A minibinder against a PLAT domain-containing protein

The target, a PLAT domain-containing protein from Acetivibrio straminisolvens, has this sequence: MDNFINRDEGLGICRLQVVIKTSNDLWSGTDDNVYMEIKFDDGEHKVYLNTDWHNDFERGDVDTFNINLPRRVQKSSIKSFEFYKKGSDDWKIEWIKISDIETGEVLCYEQGINRKLNLSGERVVISSGYWNDPV

The starting binder has 83 residues: MIKKFTVDVGKYIVEVSKREKINKVRIRVKDKKDGPGGVAMVKIIKGPLEEMKKLVEELDEEKAKELAEEAVEEYEEIIKKNQ

In silico complex, binder last:
Amino acid sequence: MDNFINRDEGLGICRLQVVIKTSNDLWSGTDDNVYMEIKFDDGEHKVYLNTDWHNDFERGDVDTFNINLPRRVQKSSIKSFEFYKKGSDDWKIEWIKISDIETGEVLCYEQGINRKLNLSGERVVISSGYWNDPV
Amino acid sequence: MIKKFTVDVGKYIVEVSKREKINKVRIRVKDKKDGPGGVAMVKIIKGPLEEMKKLVEELDEEKAKELAEEAVEEYEEIIKKNQ
């Protein structure tokens, strides 16, 4: 068990839960396409954040996304999470929580972000070289 | 104890905070265009325990400025790459 890097405590990560709170402020929600980009030591993975059965990112929403990684990776190889959207609509993020689904370990929980994204080039970045820190 | 330094770096306001009990330094890069507080980037600094203890002990206004400027540079590099 403990000799394999893919065991529960040090096994690495293959599936994430991403939870995002959209601000309650007026005009905080968006219908634009929202993305998360995960940067690794040796590559990247872009994810379209969408739930087919409801409108995501409405004002005041807490949206949960279950994300499959392209392969199982060590936690330390995840360098950043970057959130952005397309289009000119405003979107105001209040907080973001990212967890390993298999273990329940919280990788990051950033409250009070309160960033308004309204340009396709701008991002909210959580730089990861530090995922082993308690949150 | 949490101690926070606020650093003005061009179009950003950067909060550099430390928690001595757990030897943690957190940097929050805030974009001025978002009013007083929209966070563009969060960076958590960690490393070997003895070096982190030293960093946390020595973190003052001048060191916080250095860390803030480095974090802004990192953020702007990310944005430049993704235009």

The site lies near the C-terminal end of the target sequence, roughly from E110 to V135. The binder's fourth strand pairs through its backbone with the target strand bearing V125 and S127. Beside it, binder R26 and R28 form salt bridges with target E110, binder D31 and D34 with target R115, and the binder's second helix covers target R123 and V125. All structures and outcomes here come from model predictions, not from experiments. Each design alters the parent, the best binder so far, and is compared with it.

The first design, V39P, greatly underperforms in silico and has no reliable pose. In the parent, this loop valine rests against target I113 and shares a backbone hydrogen bond with it. Proline has no amide hydrogen and restricts the backbone, so it may disturb both the pairing and the fit.

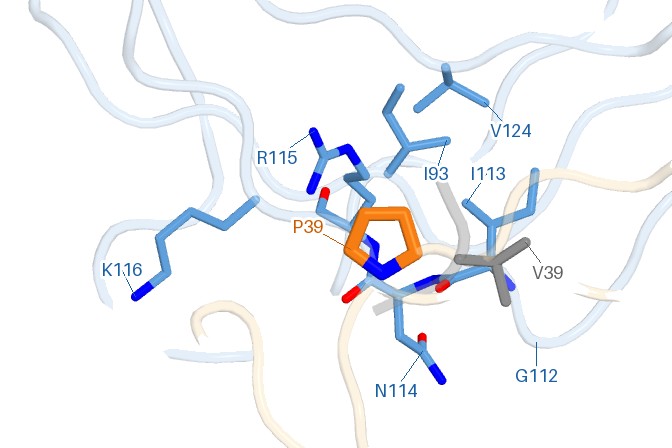
V39P laid onto the parent's pose near target I113 and R115, with the old side chain gray, the new one orange and target residues blue. These views use one predicted model apiece and draw its polar contacts as dashes; the discussion ignores those that don't recur across predictions.

K24N+D31Y+E74R brings a large predicted loss, again without a dependable pose. On the parent's third strand, K24 has no lasting target contact, while D31 pairs with target R115. Helix residue E74 hydrogen-bonds to target S127. Two interacting carboxylates disappear together, and the cause cannot be narrowed to one substitution.

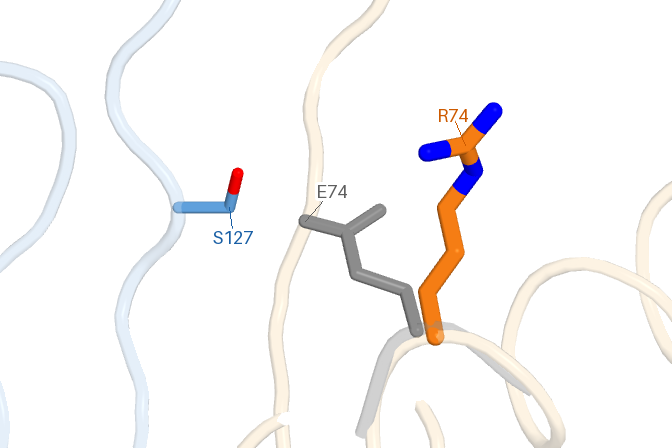
E74R laid onto the parent's pose beside target S127.

With M41I, the modelled interaction gets stronger. Both side chains lie against target V125 from the fourth strand, so the contacts do not explain the gain. This design becomes the parent.

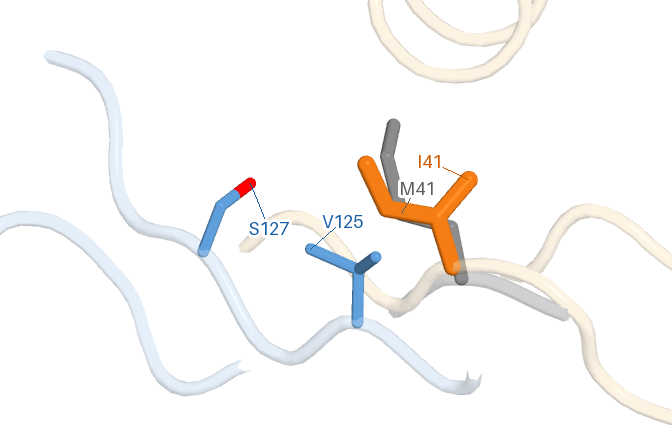
M41I with target V125 and S127.

G38Q+A40S+E70K outperforms that parent in silico. Loop residue G38 only grazed the target, whereas glutamine lies along target N114 and R115 and hydrogen-bonds to the backbone of K116. Binder S40 keeps alanine's backbone pairing with target V125 and offers R115 a hydrogen bond in place of simple packing. On the second helix, K70 reaches target V135, where glutamate had no steady partner.

Binder K43, I45 and K46 also gain contacts at target S128 and G129, while binder D31 and K33 lose their salt bridges. The broader footprint plausibly helps, though no single substitution can take the credit. All three are carried forward.

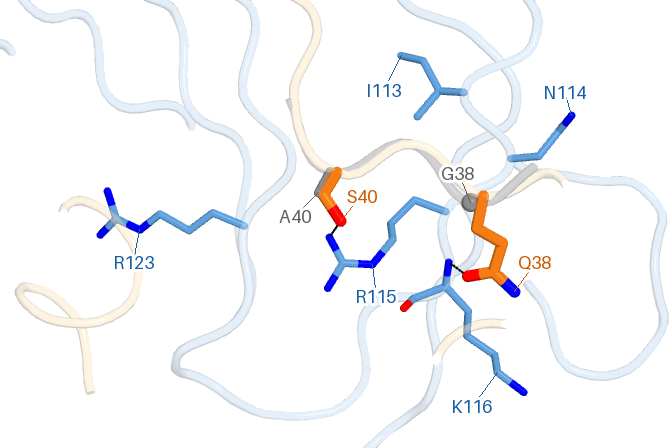
A40S and G38Q near target N114, R115 and K116.

I41M, restoring methionine, leaves the score essentially unchanged. Packing on target V125 persists, although binder I45 loses touch with target Y130 and binder K46 loses its hydrogen bond to target S128. In this background either hydrophobic side chain appears to serve, and the parent keeps isoleucine.

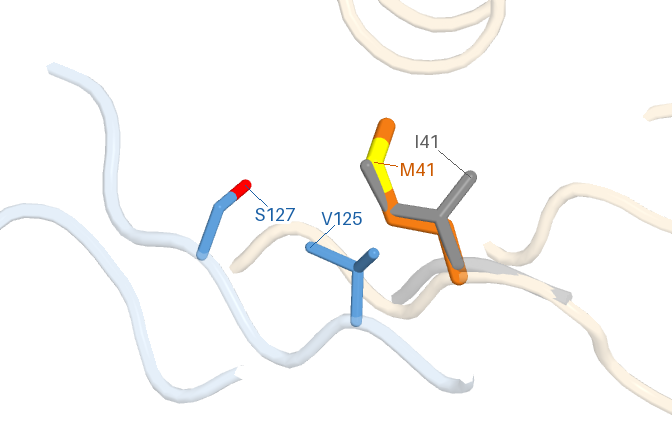
I41M with target V125 and S127.

I45Y+I78Q is far inferior by the score, and its placement is uncertain. In the parent, strand residue I45 sits against target G129 and Y130, and helix residue I78 against target E82 and V125. A bulky ring may crowd the first spot, or a polar amide may cover valine poorly at the second.

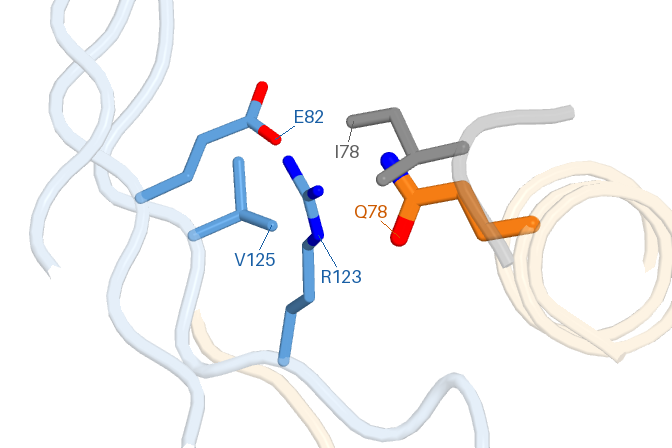
I78Q near target E82, R123 and V125.

For R28S, the predicted effect is strongly negative. Arginine reaches from the third strand to form a salt bridge with target E110 and hydrogen bonds to the backbone of Q111 and G112. Serine, short and uncharged, holds no steady contact, and binder K46 and Y75 lose interactions too. As the only substitution, it points to a need for arginine's reach and charge here.

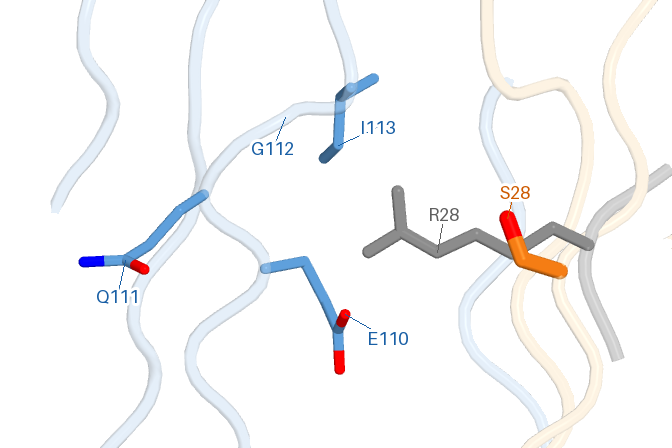
R28S with target E110, Q111 and G112.

V42L+E66N+L67V makes the modelled interaction much weaker. Binder L42 retains valine's packing on target E110 and its backbone bonds to V125 and S127. On the second helix, N66 touches target V135 as glutamate did, and V67 now packs there too. Binder K70 loses target V135 and binder I78 loses target E82, but these modest shifts hardly explain so large a drop.

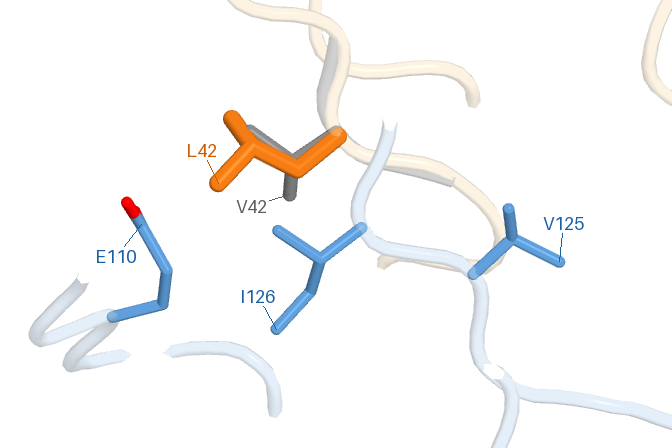
V42L near target E110, V125 and I126.

D34F+S40T+L67H performs about as well as the parent in silico and is not adopted. Binder F34 only brushes target R115, giving up a salt bridge, and T40 packs on that arginine instead of hydrogen-bonding to it, with its backbone pairing intact. H67, like leucine, scarcely meets target V135. These polar links to R115 seem dispensable, unless something compensates, such as the new contact of binder L55 with target W131.

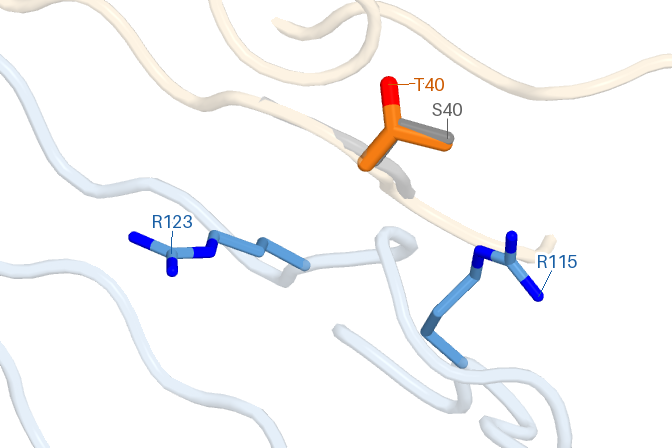
S40T with target R115 and R123.

E69L has no appreciable predicted effect. Neither side chain at this helix position steadily meets the target. Elsewhere, target R115 regains its salt bridge with binder D31 and loses a hydrogen bond from binder Y75. The parent stands.

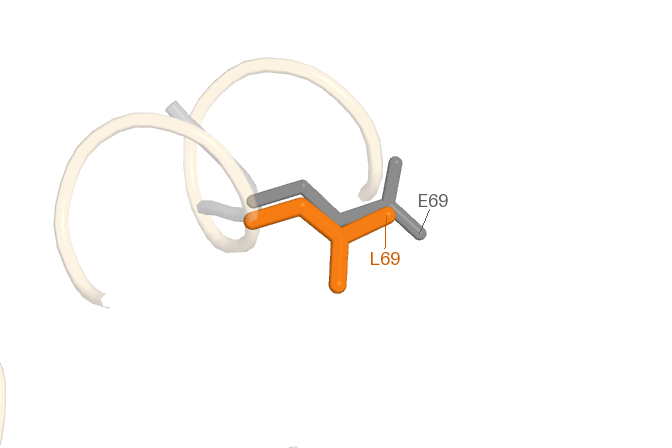
E69L, with no target residue close enough to be drawn.

R26Y+S40G+K70D underperforms badly in silico, with no convincing pose. The binder gives up the arginine that pairs with target E110 and the hydroxyl that meets target R115, and reverses the charge beside target V135. Glycine may also loosen the paired strand. Any of these could contribute.

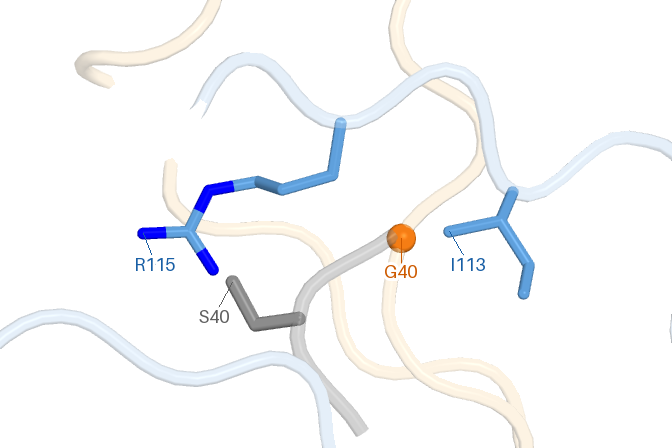
S40G laid onto the parent's pose near target I113 and R115.

The predicted loss from P48V is large. This proline, in the loop after the fourth strand, rests on target W131, whereas valine finds no stable contact. Binder K43 and I45 also lose their packing along target S128 to Y130. Proline probably both fits the tryptophan ring and shapes the turn that holds this end of the strand in place.

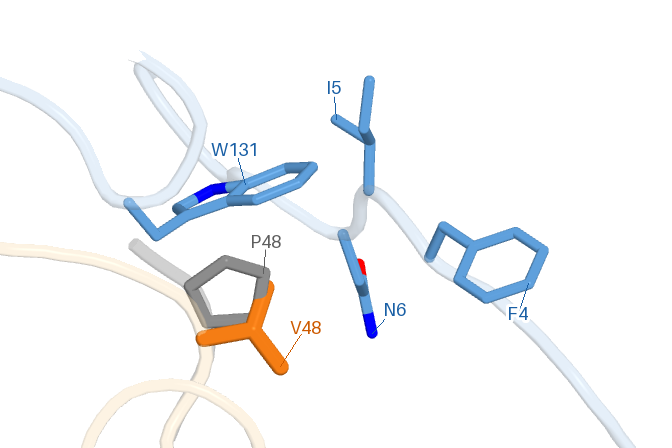
P48V near target W131, F4, I5 and N6.

G37L+K46I is much inferior by the score. Binder position 37 barely meets the target with either residue. Binder I46 keeps the backbone bonds to target G129 and W131 and the packing on Y130, but no longer engages S128. Binder P48 leaves target W131, despite new contacts nearby from binder E51 and L55. Losing lysine's long side chain may matter, as may losing glycine's freedom in the loop.

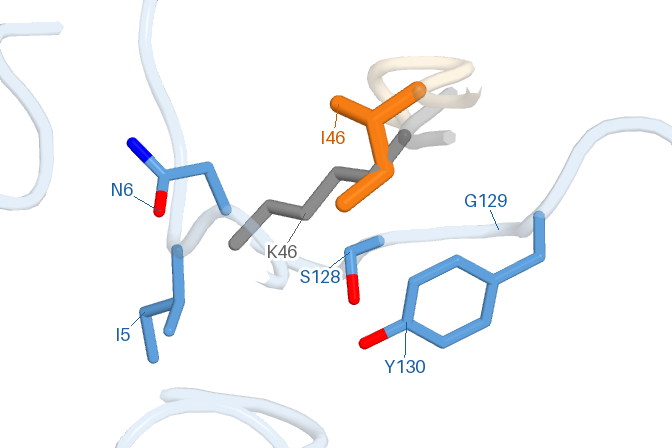
K46I near target S128, G129 and Y130.

Under R26M+I45A+N82T, the modelled interaction weakens sharply and no pose is trustworthy. Methionine cannot form a salt bridge with target E110, alanine offers little surface to target G129 and Y130, and threonine may not reproduce asparagine's hydrogen bond to target R123. Their shares cannot be separated.

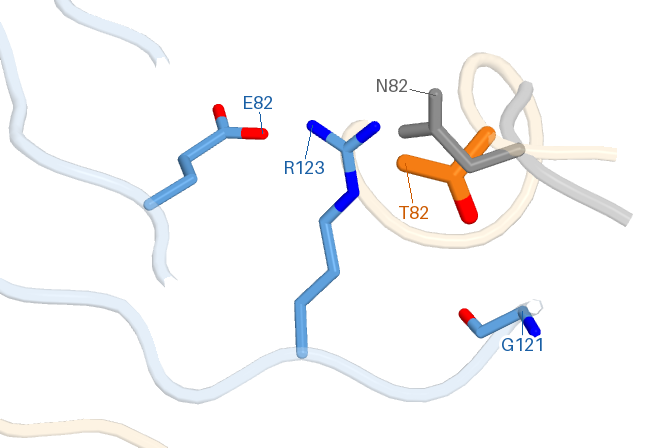
N82T laid onto the parent's pose near target E82, G121 and R123.

V39N+L67M has a heavily negative predicted effect and leaves the pose unresolved. Binder L67 is marginal at target V135, and histidine there accompanied an unchanged outcome, so suspicion falls on position 39. Asparagine, unlike proline, keeps the amide hydrogen. Both results would fit a need for valine's branched, nonpolar shape against target I113.

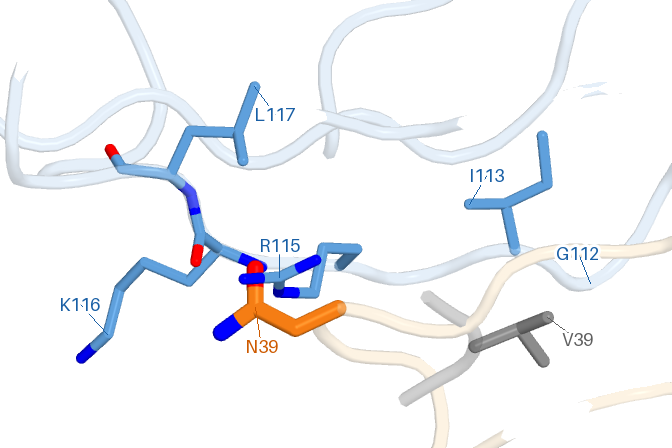
V39N laid onto the parent's pose near target G112, I113 and R115.

R19N+I41M is superior by the score. Position 19, on the binder's second strand, has no steady target contact before or after, and M41 covers target V125 as isoleucine did. Since I41M alone was neutral on this same parent, R19N or the combination may be responsible, but the contacts do not show how. Both substitutions are kept.

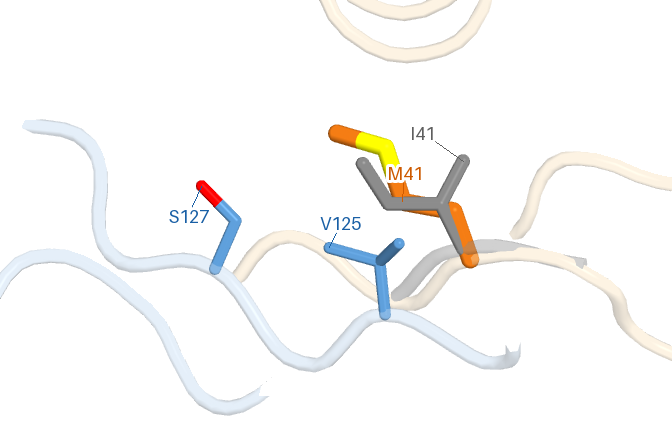
I41M with target V125 and S127.

K43G+I44V produces a large predicted loss. Binder K43 lay against target S127 and S128, while glycine only skims S127. Binder V44 keeps the backbone bond to target S127 but loses the one to G129, and binder I45, K46 and E51 shed contacts as well. The strand pairing appears to fray, perhaps through glycine's flexibility, though neither substitution is isolated.

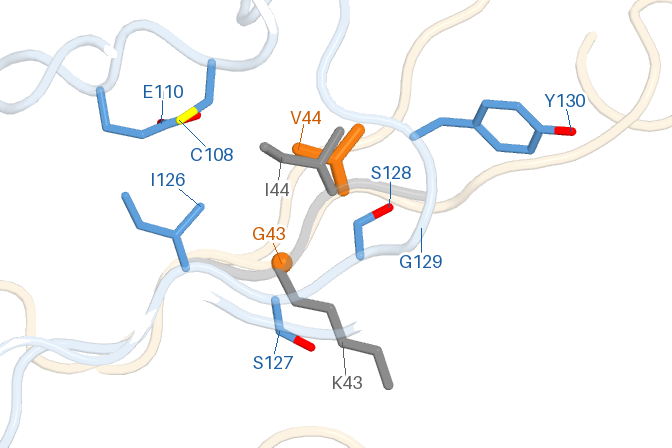
I44V and K43G near target S127, S128, G129 and Y130.

The best design overall carries R19N+G38Q+A40S+E70K, with methionine back at position 41. It far outperforms the starting binder in silico, and its interface is predicted with confidence.

Its sequence is: MIKKFTVDVGKYIVEVSKNEKINKVRIRVKDKKDGPGQVSMVKIIKGPLEEMKKLVEELDEEKAKELAEKAVEEYEEIIKKNQ

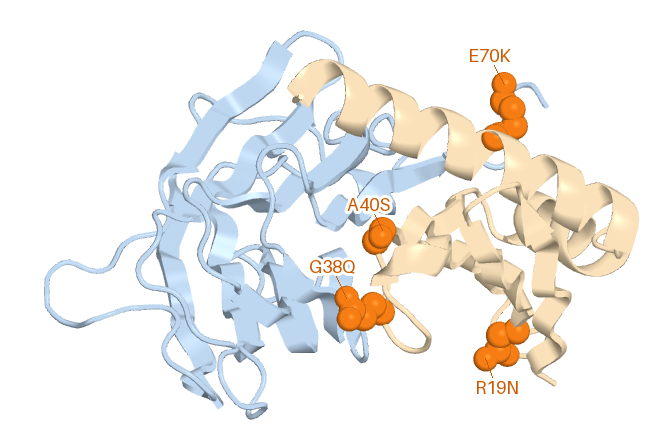
The final complex, with the target pale blue, the binder pale orange and side chains that differ from the start as orange spheres.

For this target, the predictions favor a continuous binder strand, from positions 40 to 46, paired with the target backbone from V125 to W131. The clearest side-chain preferences, each supported by a single substitution, are binder R28 at target E110, binder V39 at target I113 and binder P48 at target W131. Binder position 41 accepts methionine or isoleucine over target V125. Binder Q38, S40 and K70 are favored as a group, with the first two supplying polar contacts around target R115 and K116.

On weaker evidence from combined substitutions, the predictions also favor keeping binder R26 for a further charge pair with target E110, the branched hydrophobic V42, I44, I45 and I78, and the long lysines K43 and K46 along target S128. Binder positions 34 and 69 appear more forgiving. They disfavor shortening R28, replacing P48 with valine, putting proline or asparagine at 39 and, more tentatively, introducing glycine into the paired strand.